# Side-chain replacements in a minibinder against CFAP410

A loop tryptophan, surrounded by side chains from both helices of a 63-residue minibinder, was the most distinctive residue of this site on cilia- and flagella-associated protein 410 (CFAP410).

Target sequence: MKLTRKMVLSRAKASELHNVRKLNCWGSRLTDISICREMPSLEVITLSVNSVSTLEPVSQCRQLSELYLRRNRIASLTELSYLKGLPRLRVLWLAENPCCGADPHLYRMTVLRNLPNLQKLDNQGRCPH

Starting binder sequence: MSDEREAYQLSMTRQMLDTVLKAFRNVANSKNPSEKSVREAFSLLEHFLKDVKDFAEDLARRR

This is the structural model for those sequences.
Amino acid sequence: MKLTRKMVLSRAKASELHNVRKLNCWGSRLTDISICREMPSLEVITLSVNSVSTLEPVSQCRQLSELYLRRNRIASLTELSYLKGLPRLRVLWLAENPCCGADPHLYRMTVLRNLPNLQKLDNQGRCPH
Amino acid sequence: MSDEREAYQLSMTRQMLDTVLKAFRNVANSKNPSEKSVREAFSLLEHFLKDVKDFAEDLARRR
Repeated sequence: MKLTRKMVLSRAKASELHNVRKLNCWGSRLTDISICREMPSLEVITLSVNSVSTLEPVSQCRQLSELYLRRNRIASLTELSYLKGLPRLRVLWLAENPCCGADPHLYRMTVLRNLPNLQKLDNQGRCPH
Repeated sequence: MSDEREAYQLSMTRQMLDTVLKAFRNVANSKNPSEKSVREAFSLLEHFLKDVKDFAEDLARRR
């Protein structure tokens, strides 16, 4: 299902997309979040338990600080390239996506190398040892 | 500030719970609910509990 303007404005209790700072779309059967390109002020988005496969729509959300994507369809860690340019991104949940693969240590090491400013990955601080 | 973040977390938790309850109501209101729709409702509940648990652990770290 596609994330619509009506759905966004209703859930964020906002009158305009450019004013949306926090958006909760948990468990909403979403596949297409392309409307995120119209939300430059977005700081927090909850997309856990959906079917999102690409992060390109949030690549220009320069205020984004928290991104929750647990249990989606992100197939490859190459999608992290869309997050590298986000200067304020500090919290990422990406567990239970295909991109996690079979090796949890390799997954975690790869994400933290690609996103050096990230403070938490999957609810664990950067230096969990 | 703390109050704004707590209000957002409560609103988010409520919306997650409403989504779970809607799934169970749809099953309960169906004459012949599919096995898939029943599994989906319980899957949403499982994921809700996982996410709420993680929020609780995050709040505990703040003291």

All structures and binding effects described here were computed, not measured.

Besides contacting that tryptophan, W26, helix 1 lay against the target's strand residues K22, N24, V44 and T46. Helix 2 ran past target R70, R71, W93 and K120. Each step applied replacements to the baseline, the best design up to that point.

## Step 1: M16Q and R61K

Binder M16, in helix 1, rested on target W26, while R61, in helix 2, hydrogen-bonded to the backbone of target N123 near the like charge of K120. Once M16Q and R61K were introduced, the predicted interaction weakened, and the baseline was kept. The complex could not be modelled reliably, so no contacts explained the loss.

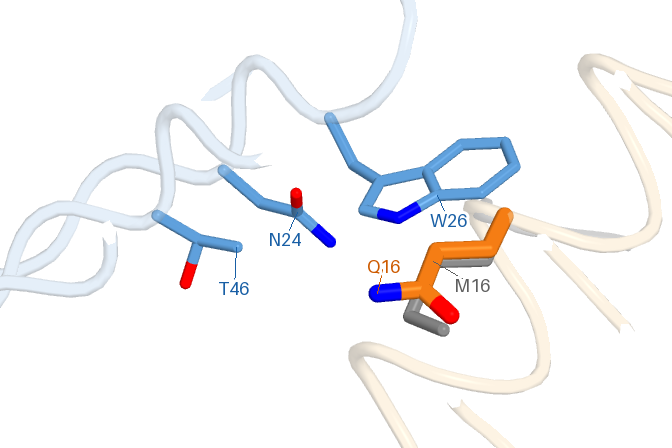
M16Q with target N24, W26 and T46, showing the old side chain in gray, the new one in orange and target residues in blue. Each close-up shows one of several predicted models, with close polar atoms joined by dashes; the text goes by what most predictions agree on, which may be fewer bonds.

## Step 2: Q9K

Binder Q9, in helix 1, had no stable contact with the target. Q9K made for an essentially unchanged binder in the prediction and was not adopted. The lysine only grazed target Y68, probably too lightly to matter.

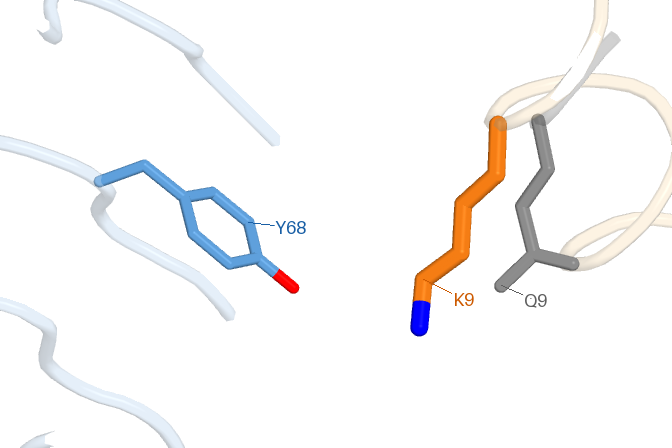
Q9K with target Y68.

## Step 3: Y8W and H47D

Binder Y8, in helix 1, lay on target K22 and V44; H47, in helix 2, touched target V49 and hydrogen-bonded to R71. With Y8W and H47D in place, predicted binding was stronger than for the baseline, and both were carried forward.

The larger W8 additionally reached target L23 and N24. D47 formed salt bridges with target R70 and R71, and binder S43 gained a hydrogen bond to R71. Broader packing and charge pairing plausibly outweighed the proximity of D47 to acidic target E96, although neither replacement was tested alone.

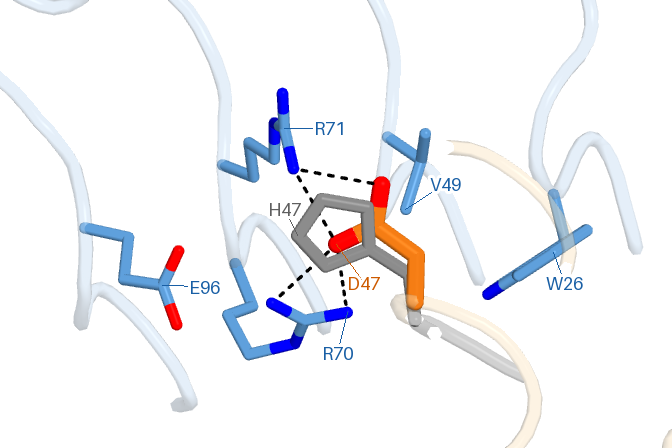
H47D with target W26, V49, R70, R71 and E96.

## Step 4: M16N

Binder M16 offered target W26 a nonpolar contact. The M16N mutant was expected to bind more avidly than the baseline and took its place. Asparagine stayed against W26 and added a hydrogen bond to target N24, suggesting that its short amide suited the polar patch beside the ring.

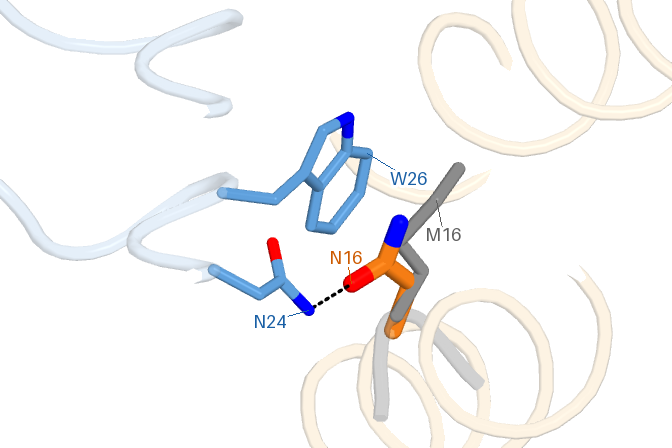
M16N with target N24 and W26.

## Step 5: D54G and R61E

In helix 2, binder D54 leaned on target W93, and R61 hydrogen-bonded to target N123 close to K120. Versus the baseline, the design with D54G and R61E was predicted to bind better, and both were retained.

G54 made a backbone hydrogen bond to target N123, E61 formed a salt bridge with target K120, and binder R5 settled against target E66. Turning repulsion into attraction at K120 was a likely contributor, but could not be separated from the glycine's effect.

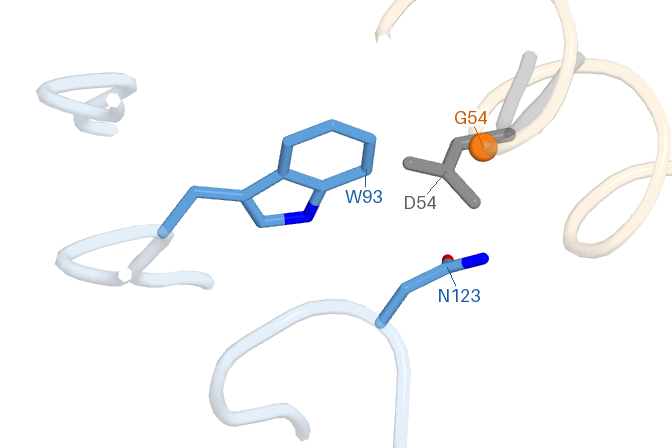
D54G with target W93 and N123.

## Step 6: R14V

Binder R14, in helix 1, did not consistently touch the target. Introducing R14V gave tighter computed binding, and it joined the baseline. Valine made no lasting contact either, while binder R5 and W8 lost packing against target E66 and L23, respectively. The contacts did not explain the gain.

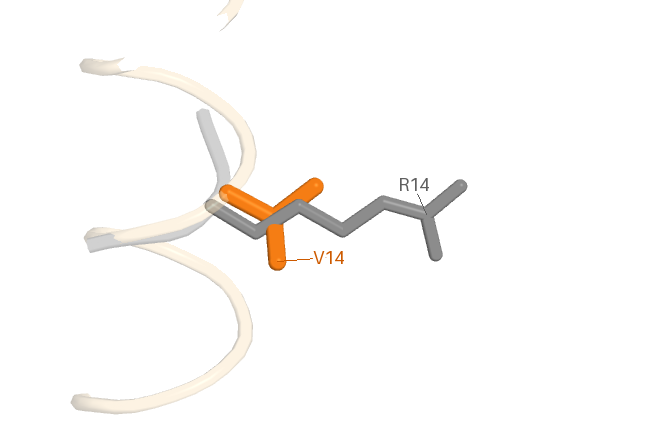
R14V, with no target residue near enough to draw.

## Step 7: R5T and L17G

In helix 1, binder R5 held a salt bridge with target E66, whereas L17 had no regular partner on the target. Once R5T and L17G were introduced, the modelled interaction weakened, and both were discarded.

T5 merely brushed target K22. Binder E4 lost its salt bridge to K22, and binder S43 its hydrogen bond to target R71. Lost polar contacts, a helix loosened by glycine, or both could have been responsible.

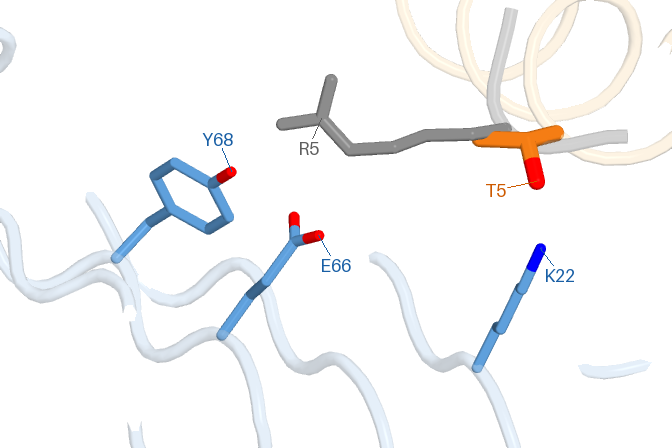
R5T with target K22, E66 and Y68.

## Step 8: E46K

Binder E46, in helix 2, lacked a persistent target contact. E46K made for a worse predicted binder and was dropped. The lysine also found no partner, though binder W8 regained target L23. Direct contacts did not account for the decline; added positive charge on the helix passing target R70 and R71 was one possible cause.

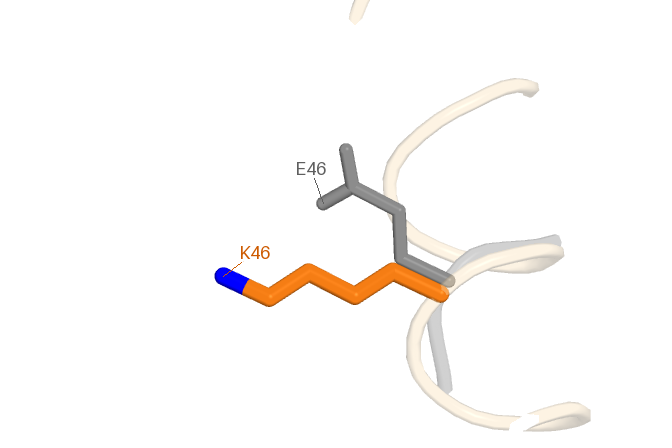
E46K, with no target residue within drawing range.

## Step 9: N16Q

Binder N16 hydrogen-bonded to target N24 while touching W26. With N16Q in place, predicted binding was far weaker than for the baseline, so asparagine stayed.

Glutamine kept the W26 contact but lost the hydrogen bond. Its extra methylene probably carried the amide out of position. Since methionine also lacked this bond and the glutamine-containing design of step 1 also fared worse, the position appeared to need precise geometry as well as polarity.

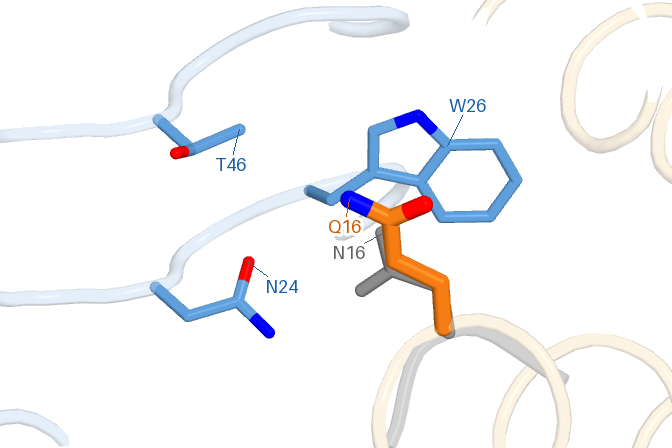
N16Q with target N24, W26 and T46.

## Step 10: V20Y

Binder V20, in helix 1, sat against target W26. The V20Y mutant was expected to bind less avidly than the baseline and was set aside. Tyrosine made no stable target contact, and binder W8 traded target V44 for L23. The ring was presumably too bulky for the space valine had filled.

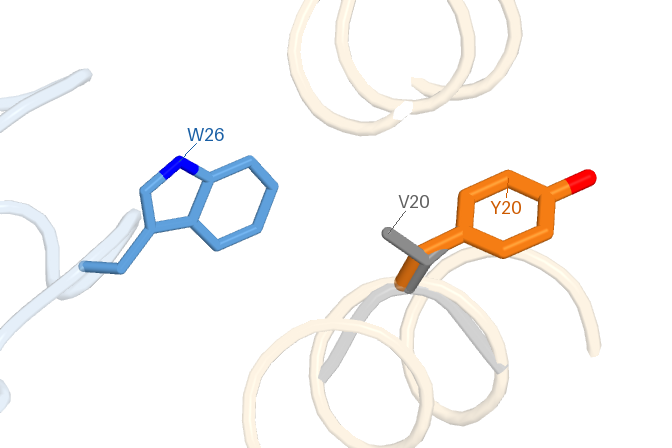
V20Y with target W26.

## Step 11: A7V

Binder A7, in helix 1, made no sustained contact with the target. Versus the baseline, A7V was predicted to bind about equally well and was not kept. Valine likewise stayed clear of the target, which probably made its added bulk irrelevant.

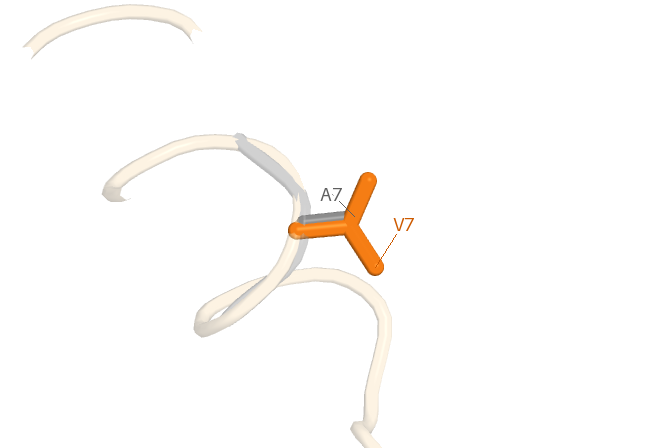
A7V, with no target residue close enough to show.

## Step 12: Q9K and F55L

Binder Q9 had no fixed partner, while F55, in helix 2, lay against target Y68 and W93. Introducing Q9K and F55L left computed binding roughly steady, and the baseline stood.

K9 formed a salt bridge with target E66 and a hydrogen bond to Y68, and binder R5 picked up target E43, V44 and S65. L55 lost hold of the aromatic residues. The polar gains may have offset the lost packing, or both may have mattered little.

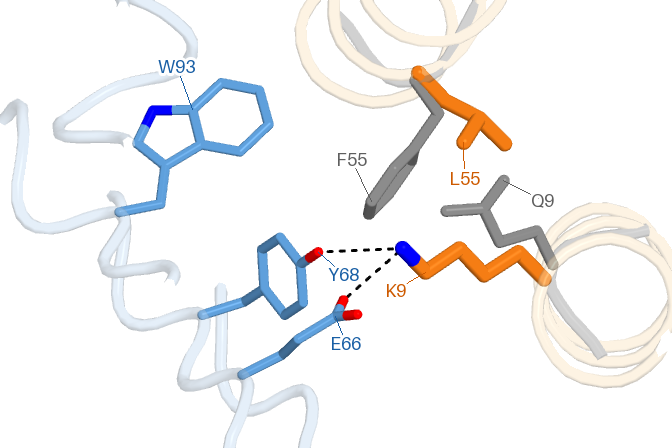
F55L and Q9K with target E66, Y68 and W93.

## Step 13: R63L

R63, in the binder's terminal loop, did not engage the target. Once R63L was introduced, the predicted interaction persisted largely unaltered, and arginine was retained. Leucine was equally unengaged. Shifts elsewhere, including binder D51 meeting target W93, apparently had little net effect.

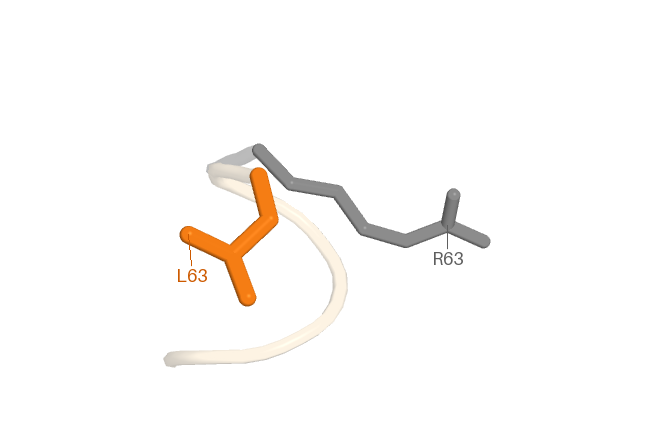
R63L, with no target residue near enough to appear.

## Step 14: Q9K and Q15G

In helix 1, binder Q15 hydrogen-bonded to target N24, and Q9 remained without a partner. Together, Q9K and Q15G made for a worse binder in the prediction, and neither was adopted.

K9 hydrogen-bonded to target Y68, but G15 scarcely reached N24, although binder M12 gained a backbone hydrogen bond there. Because Q9K alone had been neutral on an earlier baseline, Q15G was the likelier cause, through loss of the amide or of helix stability.

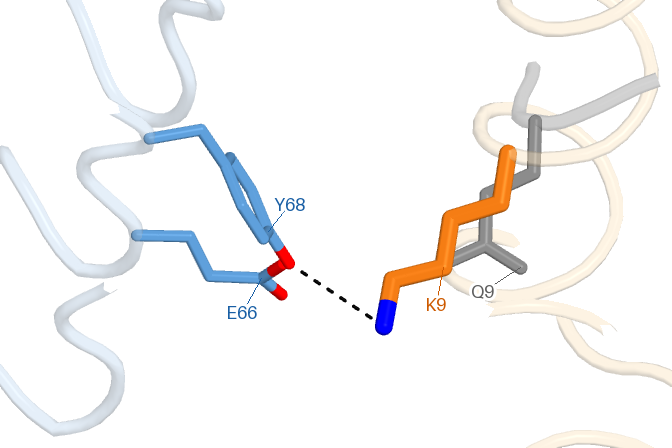
Q9K with target E66 and Y68.

## Step 15: V38I and F55L

In helix 2, binder V38 had no steady role at the interface, and F55 contacted target Y68 and W93. With V38I and F55L in place, modelled binding was about the same as for the baseline, which was kept.

I38 found no target partner, and L55 only skimmed W93. Taken with step 12, this suggested that the phenylalanine ring was dispensable, though F55L was never tested alone.

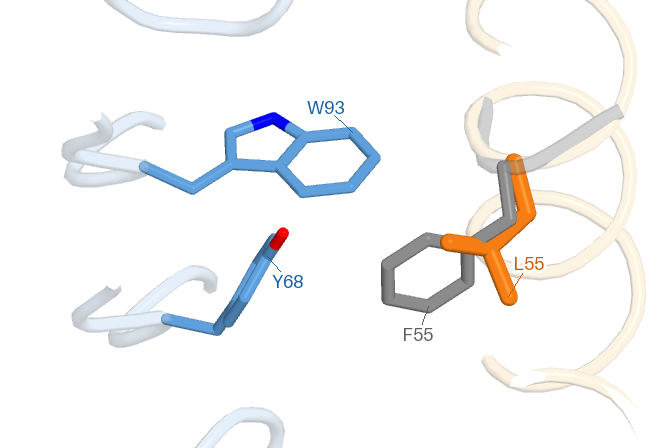
F55L with target Y68 and W93.

## Step 16: E40Y

Binder E40, in helix 2, made only glancing contact with target R29. The E40Y mutant was expected to bind much as the baseline did and was not carried forward. Tyrosine lay against R29 and hydrogen-bonded to it, perhaps just compensating for the lost charge attraction.

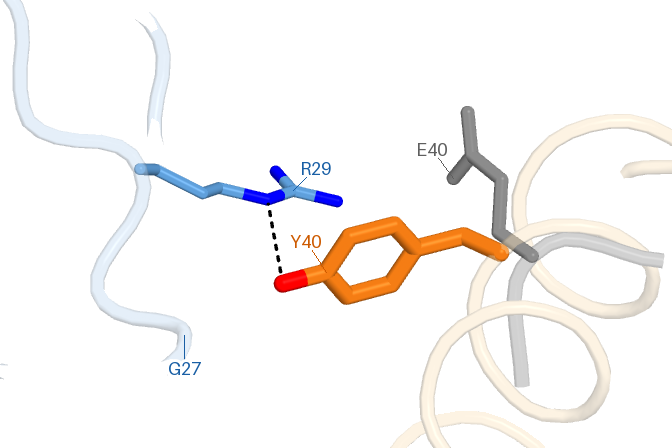
E40Y with target G27 and R29.

## The resulting design and the target's preferences

The best design was the baseline set in step 6, carrying Y8W, R14V, M16N, H47D, D54G and R61E. It was predicted to bind far better than the starting design, with a confidently modelled interface.

Final binder sequence: MSDEREAWQLSMTVQNLDTVLKAFRNVANSKNPSEKSVREAFSLLEDFLKDVKGFAEDLAERR

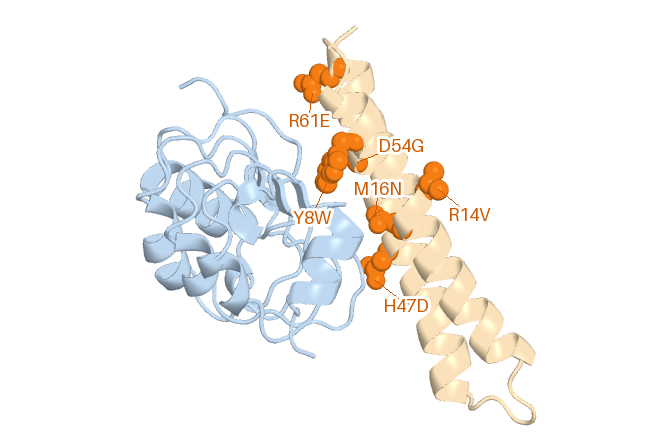
The final complex, with the target in pale blue, the binder in pale orange and side chains that differ from the start as orange spheres.

The predictions favored a binder that enclosed target W26 with T19, a compact V20 and nonpolar L44 and F48, while binder D51 hydrogen-bonded to it. The clearest preference was for asparagine at binder position 16, which touched W26 and, like binder Q15, hydrogen-bonded to target N24. Large hydrophobic side chains at binder positions 8 and 12 covered the adjoining strands.

Around this core, the favored designs matched the target's charges. Binder D47 and D51 met the target's R70 and R71 patch, D58 and E61 met target K120, and E4 met target R21 and K22. Binder R5 and K50 paired with target E66 and E96, respectively. W8, D47, G54 and E61 were supported only as paired replacements, and V14 was favored for unexplained reasons.

The predictions argued against glutamine at binder position 16, a bulky ring at 20 and lysine at 46, and less directly against glycine within helix 1 or removing R5. New contacts from positions 9 and 40 brought no net predicted gain.